# Reshaping a minibinder for phosphate propanoyltransferase

A phenylalanine sits beside a proline in a surface loop of bacterial phosphate propanoyltransferase, our target. A 63-residue minibinder faces this loop and its neighbours with two helices.

Target sequence: MAKQCARALHFNEPKCLTLEALSAEIPINVSAHHVHLSKEDFEELFGKGAKLTPGKPLYQPGQFAAKETVSLIGPKGRIDNVRILGPFRNKTQVEISCTEQFKLGLHAPIRDSGHLEGTPGIIIEGPKGRVELPEGVICAKRHIHMSPEEAEKFGLHDGDTVMVSIEGEGMERELIYGDVLIRVSPNYKLEMHVDTDEANAANFPRHAKGRIIQVHTRCSCGY

Starting binder: QNYSEEDILELWEQYREVWKFYAKMMGIKSEEELKKAVRFQFKENQGEKAAEELDKILERLSN

Predicted complex (target, then binder):
């Protein structure tokens, strides 16, 4: 076991994936810009006592796209009709593509969801008001959701990073994403999330799947 | 800002309503199992303090 990991011999990144991981076809969700709102910010934008209206359930259990939308107003421009994802969080988060940071005139660092300290703010506008968000704008780090059972089958842990090959009939450009974050929760189902810039870089068809081909620096063989 | 008891319960109900849709599809068979899934997401989204307040409120209402 440990000798196999060492004998897989990537210079800095020994391969410790299980056969189940190497054979898995991972569904891909392409995430357009969206926001997660706190209850307080939602009420400022839509009025006290307003309720978020579930529209479309998402693949991840317990999550939905709301019917309500907001506008993002940055120093250099705005983006209208930005989707709200629910349920509410304790802290408002704005997710954009890296291209959209230039449209808005701000720097959006790459971050895992919920890691907002030191990120830029933005003005969010709703039908009943505005919120001057002091921080919370990110480009979301590409990641794979999985359950603890799936993680165990794959030999992966929460916080691991992996390389993912995009595969499917009709692929016109080959692409391997590095630096894909593994996120494990009992409420997750296996799904890779990329943003619209990342999807366009691969120009992959809707039915394309991800395949984990390498674990970045995490090996049980003693590394 | 601290939430009132009514705010906590309103948030809780939003999460539960969404999860009722998923319960059948995920094979959640008991109210206890559903409550566990919902509370896990509530804690992730609202934080430990809010989840602890929720637990206290739900315990009081069960009596």
């Amino acid at each position: 076991m440990a000798k196999q990991c060492a004998r897989a011999l990537h210079f800095n990144e020994p391969k410790c994936l299980t056969l189940e991981a190497l054979s898995a076809e991972i569904p891909i969700n392409v995430s357009a810009h969206h926001v997660h709102l706190s209850k307080e910010d939602f009420e400022e934008l839509f009025g006290k006592g307003a309720k978020l209206t579930p529209g479309k359930p998402l693949y991840q259990p317990g999550q939905f796209a709301a019917k309500e939308t907001v506008s993002l107003i940055g120093p250099k421009g705005r983006i209208d009709n930005v989707r709200i994802l629910g349920p509410f969080r304790n802290k408002t988060q704005v997710e954009i593509s890296c291209t959209e940071q230039f449209k808005l005139g701000l720097h959006a660092p790459i971050r895992d969801s919920g890691h907002l300290e030191g990120t830029p703010g933005i003005i969010i506008e709703g039908p009943k008001g505005r919120v001057e968000l002091p921080e919370g704008v990110i480009c979301a780090k590409r990641h794979i959701h999985m359950s603890p059972e799936e993680a165990e089958k794959f030999g992966l842990h929460d916080g691991d990073t992996v390389m993912v090959s995009i595969e499917g009939e009709g692929m016109e450009r080959e692409l391997i994403y590095g630096d894909v974050l593994i996120r494990v929760s009992p409420n997750y189902k296996l799904e890779m999330h990329v943003d619209t810039d990342e999807a366009n870089a691969a120009n992959f068809p809707r039915h394309a799947k991800g395949r984990i081909i390498q674990v970045h620096t995490r090996c049980s063989c003693g590394y | 800002q601290n939430y009132s008891e009514e705010d906590i319960l309103e948030l809780w109900e939003q999460y539960r309503e969404v999860w009722k849709f998923y319960a059948k599809m995920m094979g959640i068979k008991s109210e206890e199992e559903l409550k566990k899934a919902v509370r896990f997401q509530f804690k992730e989204n609202q934080g430990e303090k809010a989840a602890e307040e929720l637990d206290k409120i739900l315990e009081r209402l069960s009596n």

All structures and outcomes here are computed, and none is confirmed by experiment. Each variant makes replacements in the running best, initially the starting binder.

## 1. Position 41

Problem: Could you help me check whether tyrosine in place of Gln41 makes a better predicted binder?

Solution: No, a far poorer one. From the second helix, Gln41 hydrogen-bonds to the backbone of target Gly62 and rests against Pro87. The variant has no reliable modelled placement, perhaps because the ring cannot fit there.

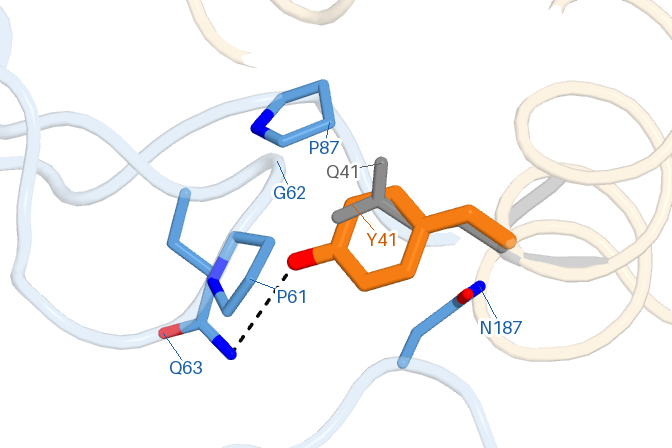
Tyrosine in place of Gln41 near target Gly62 and Pro87, with the old side chain gray, the new one orange and target residues blue. The close-ups each come from a single predicted structure, whose polar contacts are dashed; the text counts only contacts that most of the models share.

## 2. Positions 25 and 40

Problem: True or false: glutamate in place of Met25, with tyrosine in place of Phe40, weakens predicted binding.

Solution: False; it improves. Met25 has no lasting contact, whereas glutamate forms a salt bridge with target Lys189. Tyrosine lies against target Pro186, as phenylalanine does. The charge pair is a plausible cause, though neither replacement is tested alone. Both enter the running best.

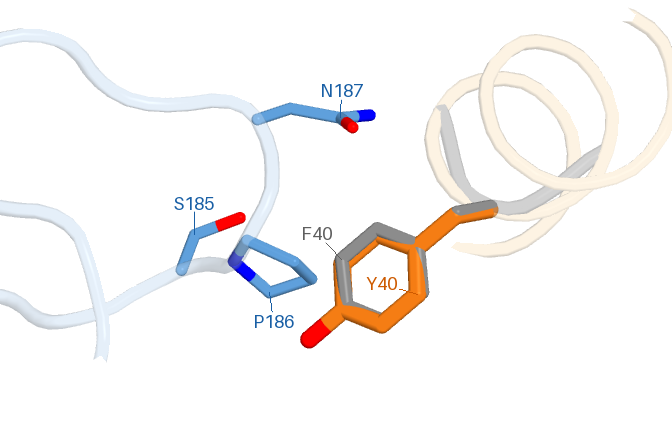
Tyrosine in place of Phe40, beside target Pro186.

## 3. Positions 1 and 22

Problem: Does leucine in place of Gln1, with glutamate in place of Tyr22, improve predicted binding?

Solution: No, it is a large regression. Tyr22, on the first helix, hydrogen-bonds to the backbone of target Leu58 and Gln63. Glutamate keeps only a contact with target Pro61, and binder Phe21 leaves target Pro57. Leucine also forfeits Gln1's hydrogen bond to target Glu40, so the blame may be shared.

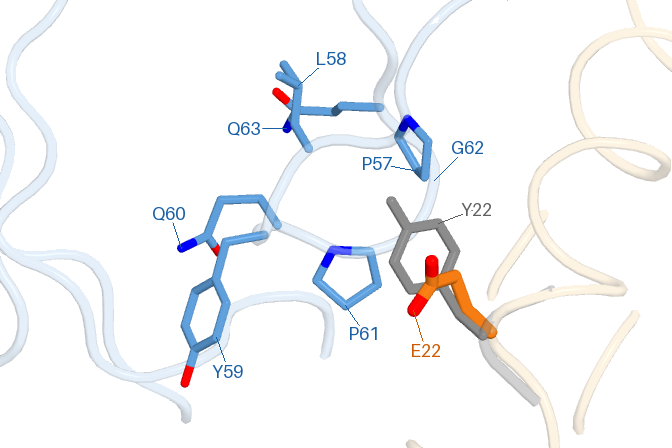
Glutamate in place of Tyr22, by the target loop from Pro57 to Gln63.

## 4. Positions 1 and 19

Problem: Is predicted binding enhanced by valine in place of both Gln1 and Trp19?

Solution: No, greatly diminished, with no dependable docked structure. Trp19 spans target Pro61, Gly62 and Asn187, a reach that valine probably cannot match. Gln1's hydrogen-bonding amide disappears too, so the effects cannot be separated.

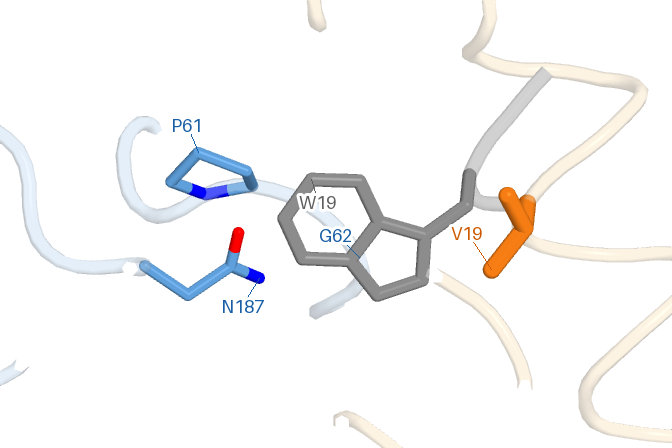
Valine in place of Trp19, near target Pro61, Gly62 and Asn187.

## 5. Positions 21 and 44

Problem: Does tryptophan in place of Phe21, with glutamine in place of Glu44, make a poorer predicted binder?

Solution: No, a roughly equivalent one. The larger ring keeps target Pro57 and adds Pro54, while glutamine gives up a faint contact with target Ser185. The extra packing brings no net gain, and the running best stands.

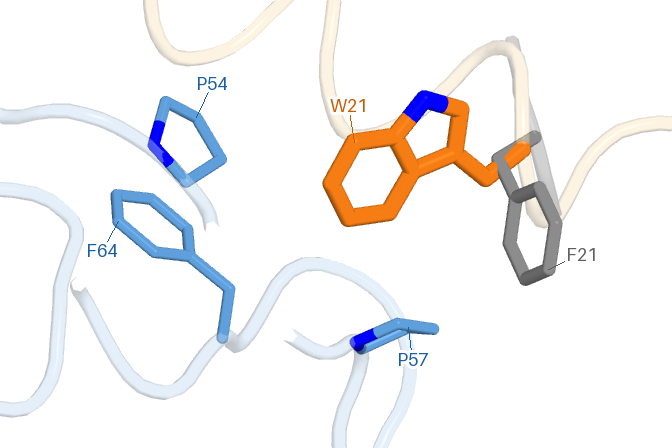
Tryptophan in place of Phe21, beside target Pro54 and Pro57.

## 6. Positions 14 and 44

Problem: Up, down or flat: predicted binding with proline in place of Gln14 and isoleucine in place of Glu44?

Solution: Sharply down, and the binder's placement becomes uncertain. Gln14 rests against target Pro87, while Glu44 only grazes Ser185. Proline lacks the backbone hydrogen a helix needs and may distort the first helix, though isoleucine could contribute.

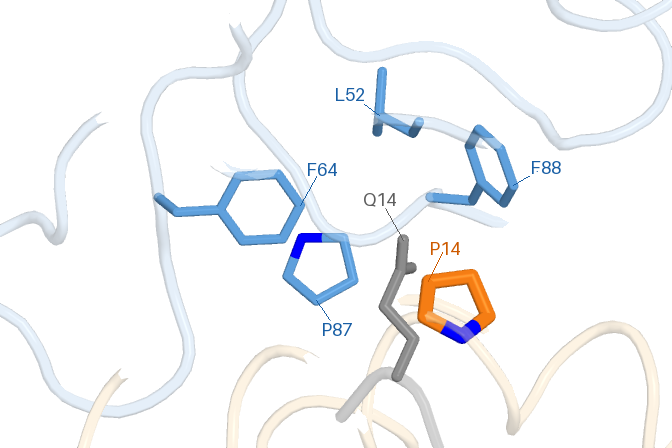
Proline in place of Gln14, near target Pro87 and Phe88.

## 7. Positions 22 and 47

Problem: Is the binder predicted to be better with phenylalanine in place of Tyr22 and alanine in place of Gly47?

Solution: No, much poorer, and no convincing complex emerges. Phenylalanine lacks the hydroxyl that lets tyrosine bond to the target backbone. That may matter, but alanine could also strain the binder loop where Gly47 brushes target Asn90.

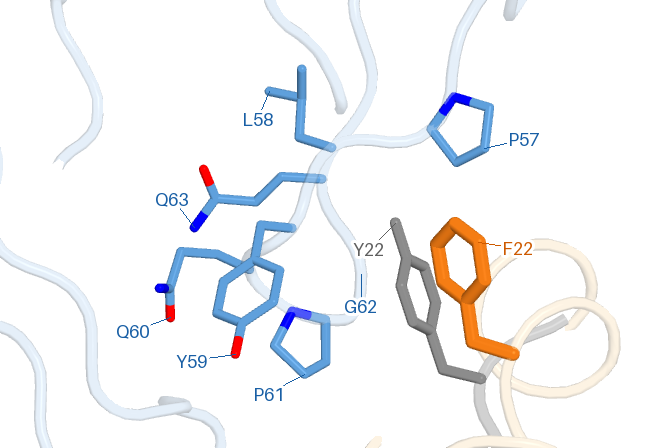
Phenylalanine in place of Tyr22, overlaid on the earlier design's pose near target Leu58 and Gln63.

## 8. Position 40

Problem: True or false: asparagine in place of Tyr40 lowers predicted binding.

Solution: False; it stays about level. Tyrosine lies against target Pro186, while asparagine only skims Pro186 and Asn187. A ring appears dispensable here, but the running best keeps tyrosine.

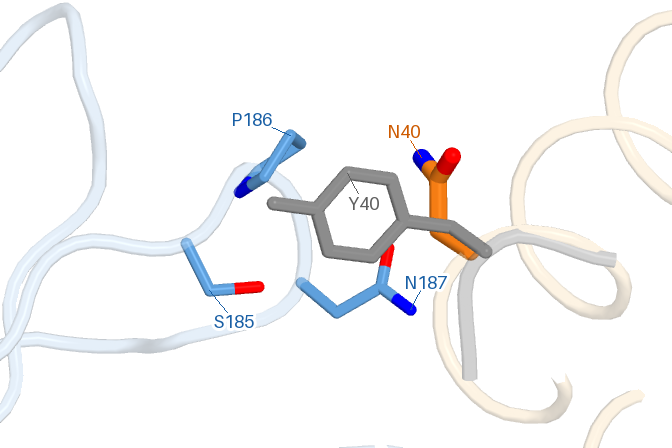
Asparagine in place of Tyr40, near target Pro186 and Asn187.

## 9. Positions 10 and 14

Problem: Is aspartate in place of Glu10, with glutamate in place of Gln14, a predicted improvement?

Solution: No, it is neither better nor worse, and is not kept. The shorter aspartate loses Glu10's salt bridges to target Lys39 and Lys51. Glutamate at 14 trades packing on target Pro87 for a slight touch on Phe88. These contacts seem less important than they look.

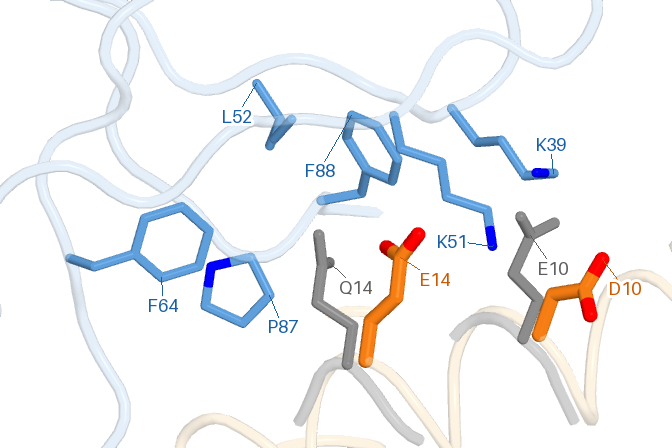
Aspartate in place of Glu10 and glutamate in place of Gln14, near target Lys39, Lys51, Pro87 and Phe88.

## 10. Positions 10 and 22

Problem: Does asparagine in place of Glu10, with valine in place of Tyr22, enhance predicted binding?

Solution: No, it diminishes it. Valine loses tyrosine's hydrogen bonds and hardly reaches target Pro61 and Gly62, while binder Phe21 slips off target Pro57. Asparagine loses the salt bridges, but variant 9 tolerates that, making valine the likelier cause.

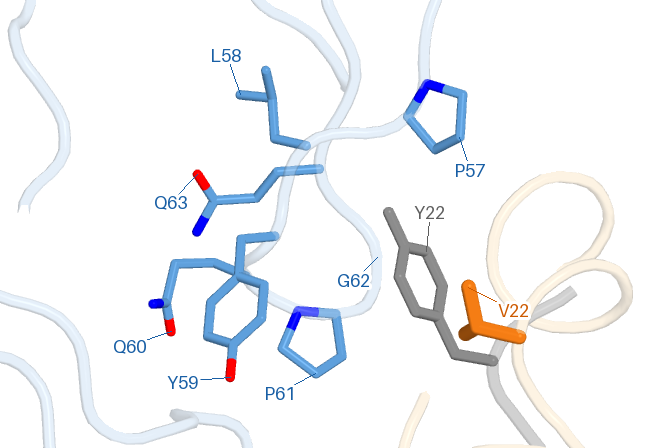
Valine in place of Tyr22, near target Pro61 and Gly62.

## 11. Positions 22 and 33

Problem: Does histidine in place of Tyr22, with glutamine in place of Glu33, give a poorer predicted binder?

Solution: No, a better one. Histidine keeps the hydrogen bond to target Leu58, swaps the backbone of Gln63 for that of Gly62, and still lies against Pro61. Binder Gln41 loses contact with target Pro87.

Neither residue at 33 steadily touches the target, which suggests histidine is responsible without proving it. Like tyrosine, and unlike glutamate, phenylalanine or valine, it combines a ring with a hydrogen-bond donor. Both replacements are carried forward.

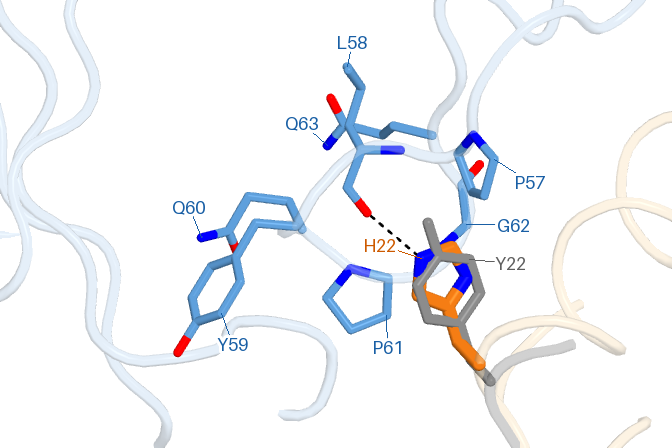
Histidine in place of Tyr22, beside target Leu58, Pro61 and Gly62.

## 12. Position 46

Problem: Up, down or flat: predicted binding with leucine in place of Gln46?

Solution: Up. Gln46, on the second helix, hydrogen-bonds to target Phe88 and Asn90 and packs against Arg89. Leucine keeps only the Arg89 contact, while binder Tyr3 and Leu11 leave target Glu40 and Lys39, respectively. Leucine may suit arginine's hydrocarbon stem, but the contacts do not explain the gain. This becomes the running best.

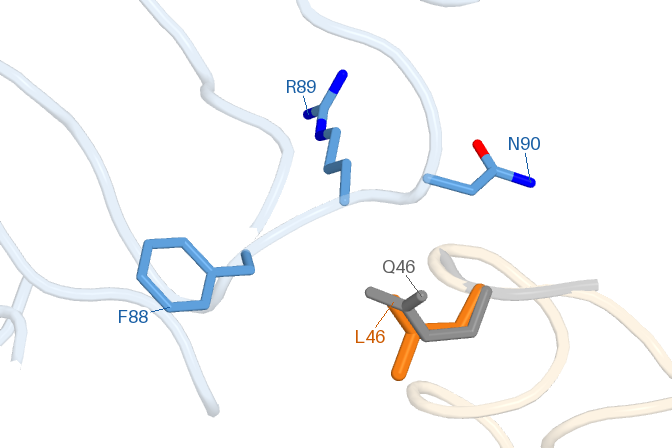
Leucine in place of Gln46, beside target Arg89.

## 13. Positions 14 and 40

Problem: Does methionine in place of Gln14, with tryptophan in place of Tyr40, make a better predicted binder?

Solution: No, a poorer one. Methionine adds packing on target Leu52 but loses the hydrogen bond Gln14 now makes to the Phe88 backbone. Tryptophan bonds to target Ser185 and extends onto Asn187 and Tyr188, while binder Ala37 loses its backbone bond to Asn187. The lost bonds may outweigh the added contacts.

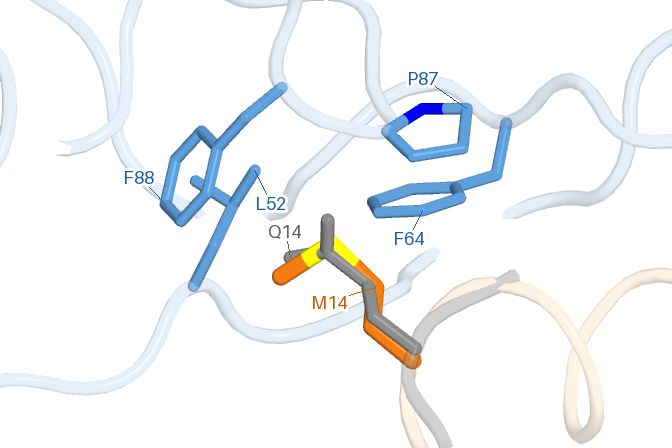
Methionine in place of Gln14, among target Leu52, Phe64, Pro87 and Phe88.

## 14. Position 7

Problem: True or false: phenylalanine in place of Asp7 weakens predicted binding.

Solution: True, by a wide margin. The ring keeps aspartate's contact with target Lys39 and adds Phe88. However, binder Glu10 loses its Lys39 salt bridge, and binder Gln14 shifts from target Pro87 and Phe88 toward Leu52 and Pro54. The bulk seems to disturb how the first helix sits.

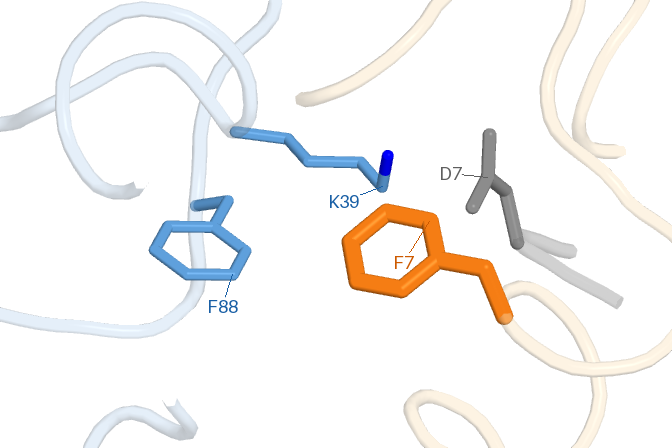
Phenylalanine in place of Asp7, beside target Lys39 and Phe88.

## 15. Positions 26 and 46

Problem: Does lysine in place of Met26, with phenylalanine in place of Leu46, improve predicted binding?

Solution: No, it is a large regression. Met26 touches target Pro61, Asn187 and Lys189. Lysine keeps only Pro61 of these and bonds to the backbone of Pro186 and Tyr188. Phenylalanine retains target Arg89 and adds Asn90. Positive charge near Lys189 may be costly, though either replacement could be responsible.

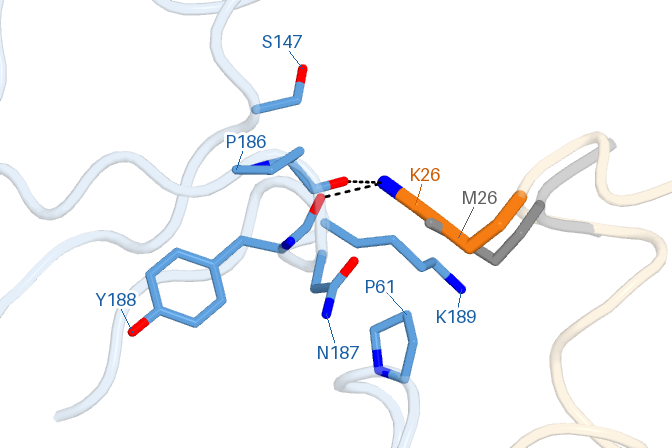
Lysine in place of Met26, near target Pro61, Pro186, Tyr188 and Lys189.

## What this target wants

Variant 12 is the best overall, predicted to bind far better than the start. It carries His22, Glu25, Gln33, Tyr40 and Leu46.

Final binder: QNYSEEDILELWEQYREVWKFHAKEMGIKSEEQLKKAVRYQFKENLGEKAAEELDKILERLSN

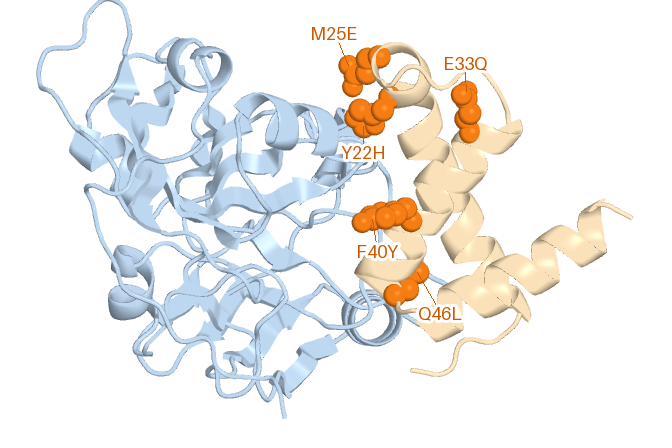
The final complex, with the target pale blue, the binder pale orange and side chains that differ from the start as orange spheres.

The predictions favor a binder that covers the target's prolines and hydrogen-bonds to its loop backbone. Around target Pro61 and Gly62, that means a ring with a donor at binder position 22, a broad aromatic at 19, methionine at 26 and glutamine at 41. Binder Gln14 and Tyr15 meet target Pro87 and Phe88. At the edges, glutamate at 25 pairs with target Lys189, and leucine at 46 rests on Arg89. Binder positions 10, 21 and 40 appear more forgiving.

The predictions argue against bulky rings at 7 and 41. Less certainly, because these replacements come in pairs, they discourage proline at 14, a small side chain at 19, lysine at 26, and acidic or purely hydrophobic residues at 22. Extra contacts alone do not ensure better predicted binding.